Substitutions in a nanobody directed at a bacterial SirA family protein

The site on this bacterial SirA family protein posed a problem of mixed chemistry: aromatic and aliphatic side chains lay among charged groups and exposed loop backbone. A binder had to cover the nonpolar surface while leaving the polar groups either paired or in water.

Target sequence: MNTDPEFLLLIKSAGIGDGEPDLGEKLMKAFLSTLLDSKRIPARLVFLSSGVFLTTRGSPVLDLLQQFEQAGSQILSCGTCLEYYQRKDALLIGEPTNMRDTVDAMLSFSRVVTP

Starting nanobody (VHH) sequence: EVQLVESGGGLVQAGGSLRLFCAASGFTFDDYYMAWLRQAPGKRREWVADIDSDGGTEYADSVKDRFTISRDNAKNTVSLQMNSLKPEDTAIYFCARVSFASLPAILGGSLEGAYWGQGTQVTVSS

A model of the two together, with the target as the first chain:
């Protein structure tokens, strides 16, 4: 399985857009599914803010994220965000990360996509 | 019309137990997360627990192992069993209907994007 070493996917919210939450959720599912089908797999996915709800218990996209991990993606969730939402024990995929590593990644990857 | 009606609050001694109920109507109950939040006088509203449509639960650290959220999809009710109550559990407790996309707001104490009831008072005396 090959990932694109220059591609970082930075997910900053549980949904896409600032509109209706239900639409934002549908768009996030569609985005991840379409990206996975495109075979252009990011080497790293980083989840910040409310995005950590996608990597924790109850996530509607957990199966999709498992496919990214199986394809070789590194999945990382903001540790401060998990603590804020009291979900540190609910993380089901990937590992916690911190802001230093997140900034370093954003500055090192040549393609940072934020949906 | 979406309606959520909380009941079961009251005065209880520290160390005691109380069970809250929430009766829901006006929507397809099985499709939604349900949550309990609470607000003590002069404090920010805080998330207490939630339960997804399949029965999966999460709890705030302050109530973990003492409170149990449950749902009865046949009766359209959600309940909160509260054991080992402490004076700091004194608050108005609100039942909320929540979509997944609204969970981040709920866990931050906001009711934006949710429906909630009028609340039921729980008072724990020392």

Residues were numbered sequentially along each chain, not by an antibody scheme. All structures and binding effects were computed rather than measured, and may be mistaken.

The first mutant carried p.Phe100Leu in the binder's CDR3, where the phenylalanine had rested against target Glu25, Phe53, Leu54, Ser59 and Pro60. It came out behind the starting design in the prediction. No reliable pose was obtained, but leucine may have been too small to cover that broad patch.

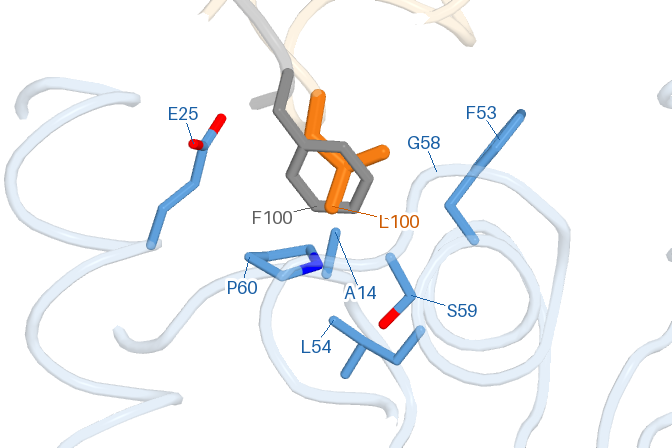
The p.Phe100Leu site near target Phe53, Leu54 and Pro60, with the old side chain gray, the new one orange and target residues blue. Only one of the repeated predictions is pictured each time, with dashes for its possible hydrogen bonds; the text follows the consensus of the predictions, so the two can differ.

The substitutions p.Phe100Gly and p.Leu103Ile together altered two CDR3 residues that had both touched target Phe53. Their predicted effect was negative, and the binder could not be placed with confidence. Losing the ring and loosening the loop were plausible causes, although the contribution of Ile103 could not be separated.

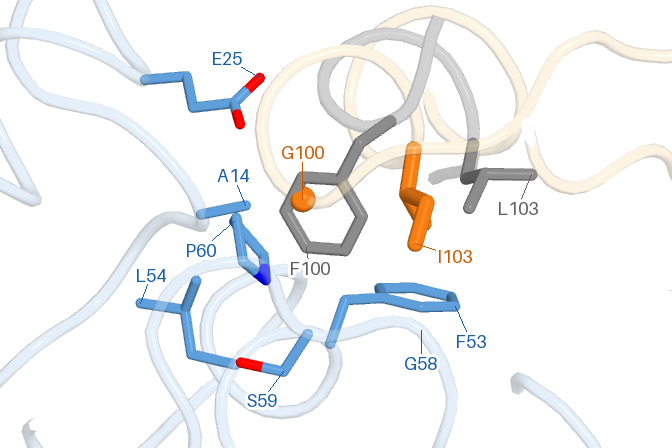
Binder p.Phe100Gly and p.Leu103Ile with target Glu25, Phe53, Leu54 and Pro60.

Further along CDR3, p.Leu107Glu replaced a leucine lying against target Phe53, Tyr85 and Arg87. This mutant was inferior to the start by the score. Its geometry was uncertain, but the cost of burying a carboxylate beside aromatic rings may have outweighed any attraction to the arginine.

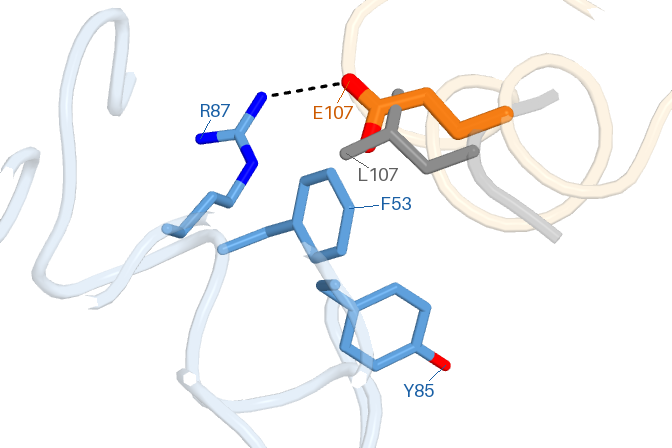
Binder p.Leu107Glu with target Phe53, Tyr85 and Arg87.

With p.Phe100Gln, a flexible amide took the place of the binder ring that met target Phe53, Leu54 and Pro60. The change was computed to be unfavorable and yielded no dependable pose. Glutamine was probably a poor match for these nonpolar side chains.

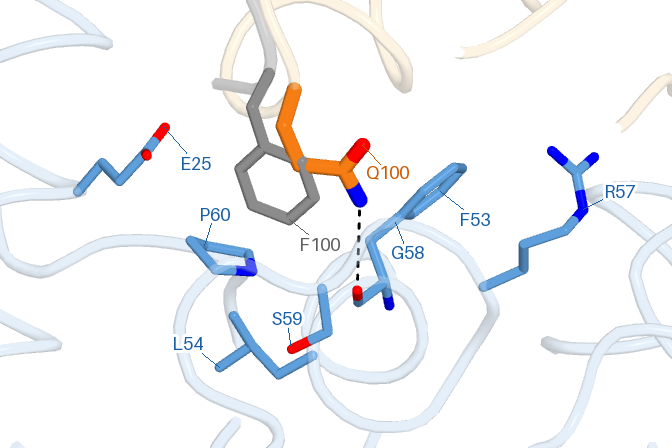
Binder p.Phe100Gln with target Glu25, Phe53, Leu54 and Pro60.

Another mutant combined p.Phe100Glu, at the same patch, with p.Gly108Arg, at a CDR3 glycine without steady target contact. The pair was predicted to be harmful, and its placement remained unresolved. An acid near target Glu25 could have been repelled, though the added arginine may also have mattered.

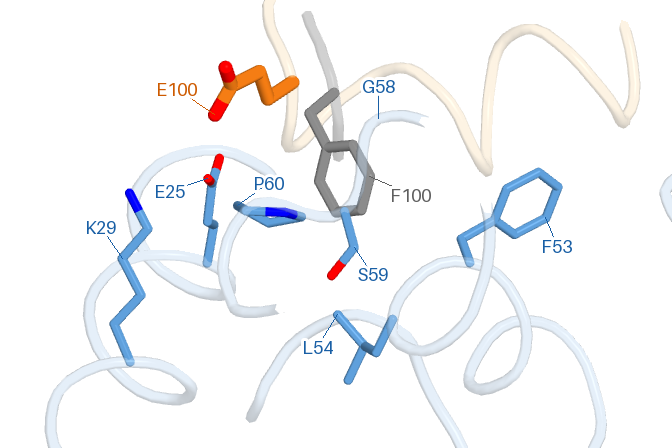
Binder p.Phe100Glu with target Glu25, Lys29, Phe53 and Leu54.

The substitution p.Phe100Ile put a branched hydrocarbon where the ring had spanned target Phe53, Leu54 and their neighbors. It ranked behind the start in the prediction, with no trustworthy pose. Taken with the leucine result, this suggested that hydrophobicity alone was insufficient and that the size or flatness of phenylalanine mattered.

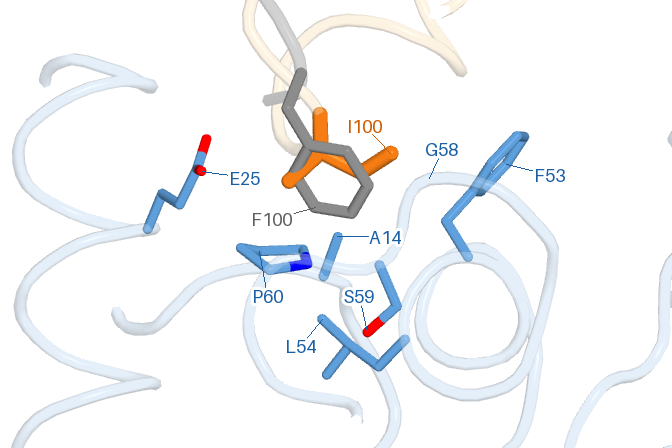
Binder p.Phe100Ile with target Ala14, Phe53, Leu54 and Pro60.

In p.Pro104Met, the CDR3 proline touching target Ser50, Phe53 and Tyr85 became methionine. The predicted effect was negative, so the starting design remained the best design so far. New contacts could not be assigned, but proline may have held the loop in a shape that flexible methionine did not maintain.

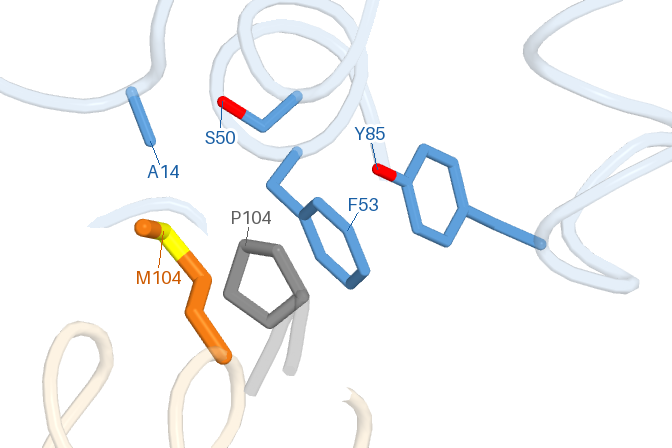
Binder p.Pro104Met with target Ser50, Phe53 and Tyr85.

The substitution p.Leu107Val shortened the binder side chain that contacted target Phe53, Tyr85 and Arg87. This mutant came out far ahead in the prediction and became the best design so far. Val107 kept both aromatic contacts but no longer touched Arg87, which now formed a salt bridge with binder Asp50 and lay against binder Glu58. Binder Asp61 gained packing against target Gln86, while binder Pro104 lost contact with Tyr85. The shorter side chain probably left room for the arginine to engage CDR2.

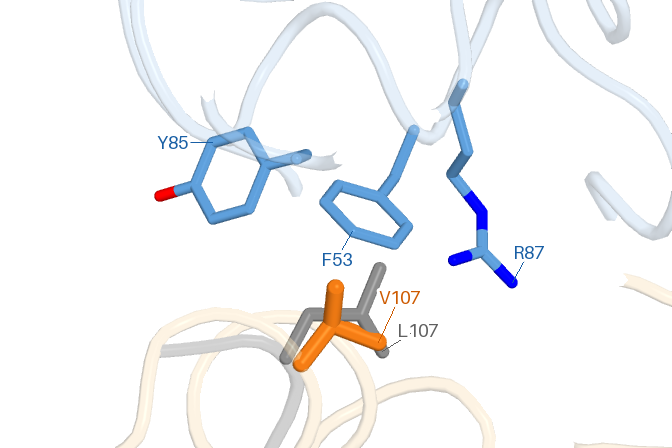
Binder p.Leu107Val with target Phe53, Tyr85 and Arg87.

On that background, p.Val107Gln placed an amide where valine had met target Phe53 and Tyr85. It was computed to be strongly unfavorable, and no convincing pose emerged. A longer, polar side chain presumably suited this aromatic surface poorly.

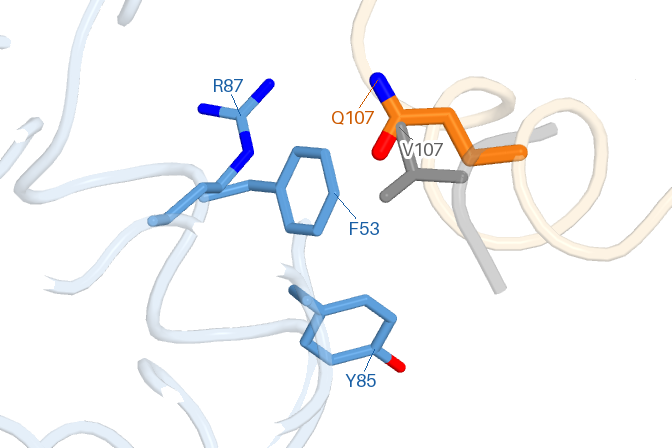
Binder p.Val107Gln with target Phe53, Tyr85 and Arg87.

The substitution p.Val107Ile added one carbon to the side chain facing target Phe53 and Tyr85. By the score, the mutant was far inferior to the valine design. Ile107 still touched both rings; binder Phe100 gained contact with target Gly58, binder Pro104 regained Tyr85, and binder Asp61 lost its packing against target Gln86. These modest shifts did not explain so large a drop, although a tight steric limit was possible.

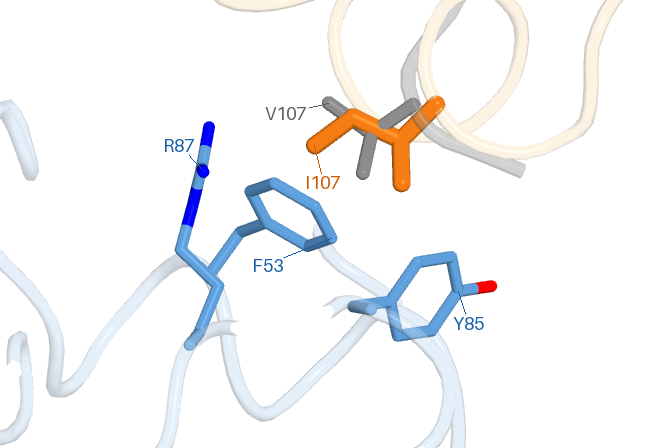
Binder p.Val107Ile with target Phe53, Tyr85 and Arg87.

In CDR1, p.Tyr33Gln replaced a tyrosine hydrogen-bonded to the backbone of target Gly58. The change was predicted to be harmful. Gln33 only grazed Gly58, probably lacking the reach to keep the bond. Binder Glu58 and Phe100 gained contacts with target Ala90 and Ala14, respectively, while packing between binder Asp61 and target Gln86 was lost.

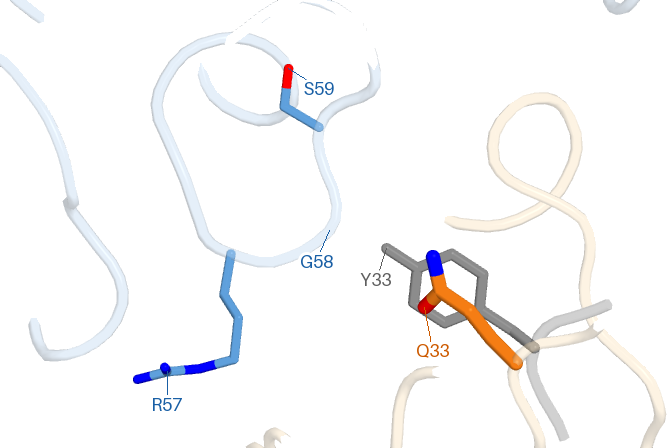
Binder p.Tyr33Gln with target Arg57, Gly58 and Ser59.

In CDR2, p.Glu58Asn and p.Tyr59His were made together. The glutamate had formed a salt bridge with target Arg57 and leaned on Arg87, whereas the tyrosine had no lasting target contact. The mutant was superior by the score, and both substitutions were carried forward. Asn58 hydrogen-bonded to the side chain and backbone of Arg57 and stayed against Arg87; His59 made no steady contact. The backbone of binder Thr57 also bonded to target Arg57, and binder Tyr33 and Asp52 settled against target Gly58. This closer fit plausibly outweighed the lost salt bridge, but neither substitution was tested alone.

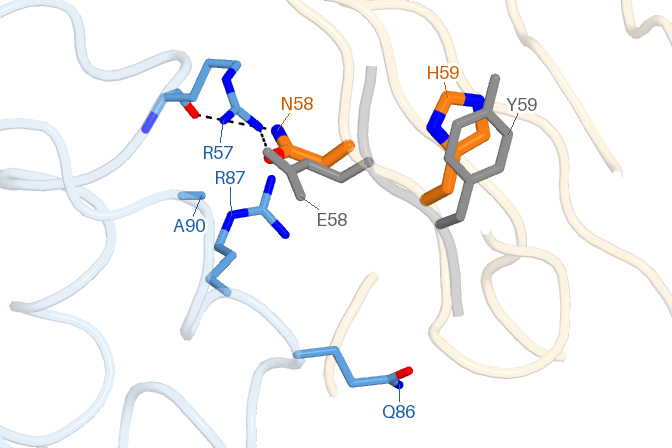
Binder p.Glu58Asn and p.Tyr59His with target Arg57, Gln86, Arg87 and Ala90.

The substitution p.Ser99Asn enlarged a CDR3 serine that only brushed target Asp22. It was predicted to be harmless, ranking about level with the best design so far, and was not retained. Asn99 formed a hydrogen bond to Asp22, which perhaps did little more than replace bonds to water.

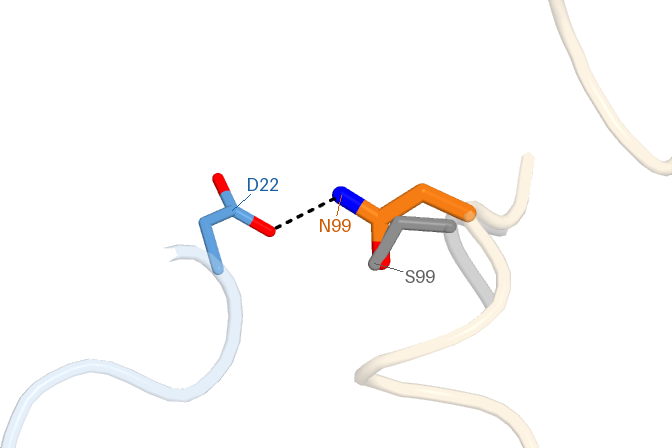
Binder p.Ser99Asn with target Asp22.

The next mutant paired p.Tyr33Leu with p.Val107Met, changing the tyrosine that bonded to and rested on target Gly58 and the valine beside target Phe53 and Tyr85. It fell far behind in the prediction. Met107 retained both aromatic contacts, but Leu33 had no steady partner, and binder Asn58 lost its bond to the backbone of target Arg57. The backbone of binder Ala101 gained a bond to target Glu25. A looser hold on the target loop, crowding at position 107, or both could have been responsible.

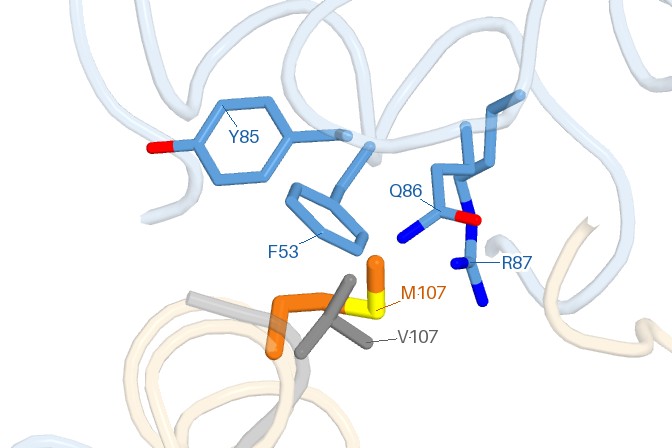
Binder p.Val107Met with target Phe53, Tyr85, Gln86 and Arg87.

With p.Val107Phe, an aromatic ring replaced the valine adjoining target Phe53 and Tyr85. The predicted effect was negative. Phe107 lay against target Tyr84, Tyr85 and Gln86 and no longer met Phe53, suggesting that it was too bulky for the space valine had occupied.

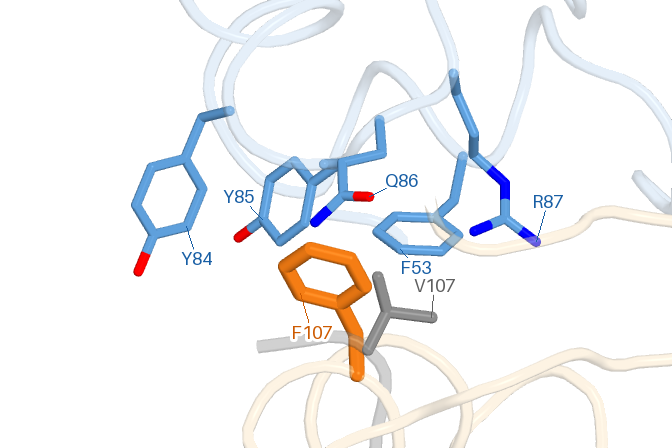
Binder p.Val107Phe with target Phe53, Tyr84, Tyr85 and Gln86.

The substitution p.Gly108Leu added a side chain to a CDR3 position that had scarcely reached target Tyr84 and Tyr85. It was computed to be favorable and was kept. Leu108 packed against both tyrosines, and hydrogen bonds appeared from binder Ser99 to target Asp22 and from the backbone of binder Ala101 to target Glu25. Leucine probably covered exposed aromatic surface and may also have steadied the loop.

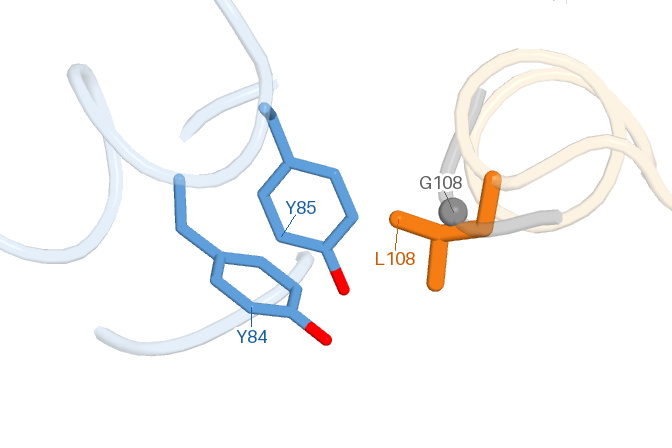
Binder p.Gly108Leu with target Tyr84 and Tyr85.

The best design overall carried p.Glu58Asn, p.Tyr59His, p.Leu107Val and p.Gly108Leu. It was far superior to the start by the score, and its interface was modelled with confidence.

Final sequence: EVQLVESGGGLVQAGGSLRLFCAASGFTFDDYYMAWLRQAPGKRREWVADIDSDGGTNHADSVKDRFTISRDNAKNTVSLQMNSLKPEDTAIYFCARVSFASLPAIVLGSLEGAYWGQGTQVTVSS

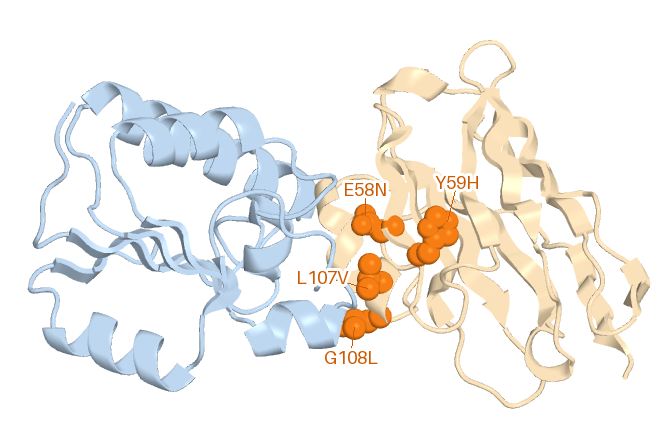
The whole final complex, with the target pale blue, the binder pale orange and side chains differing from the start as orange spheres.

Overall, the predictions favored a nonpolar CDR3 face over target Phe53, Leu54, Tyr84 and Tyr85: an aromatic ring at binder position 100, proline at 104, compact valine at 107 and leucine at 108, alongside Leu103, which was never varied alone. Around this core they favored hydrogen bonds from binder Tyr33 and Asn58 to the target's Arg57–Gly58 loop, with Asn58 assessed only together with His59. Salt bridges from binder Asp50 and Lys64 to target Arg87 and Asp89, respectively, lined the modelled rim but were not tested by substitution. The predictions argued against smaller aliphatic, polar or acidic residues at 100, anything longer than valine at 107, and giving up Pro104 or the reach of Tyr33.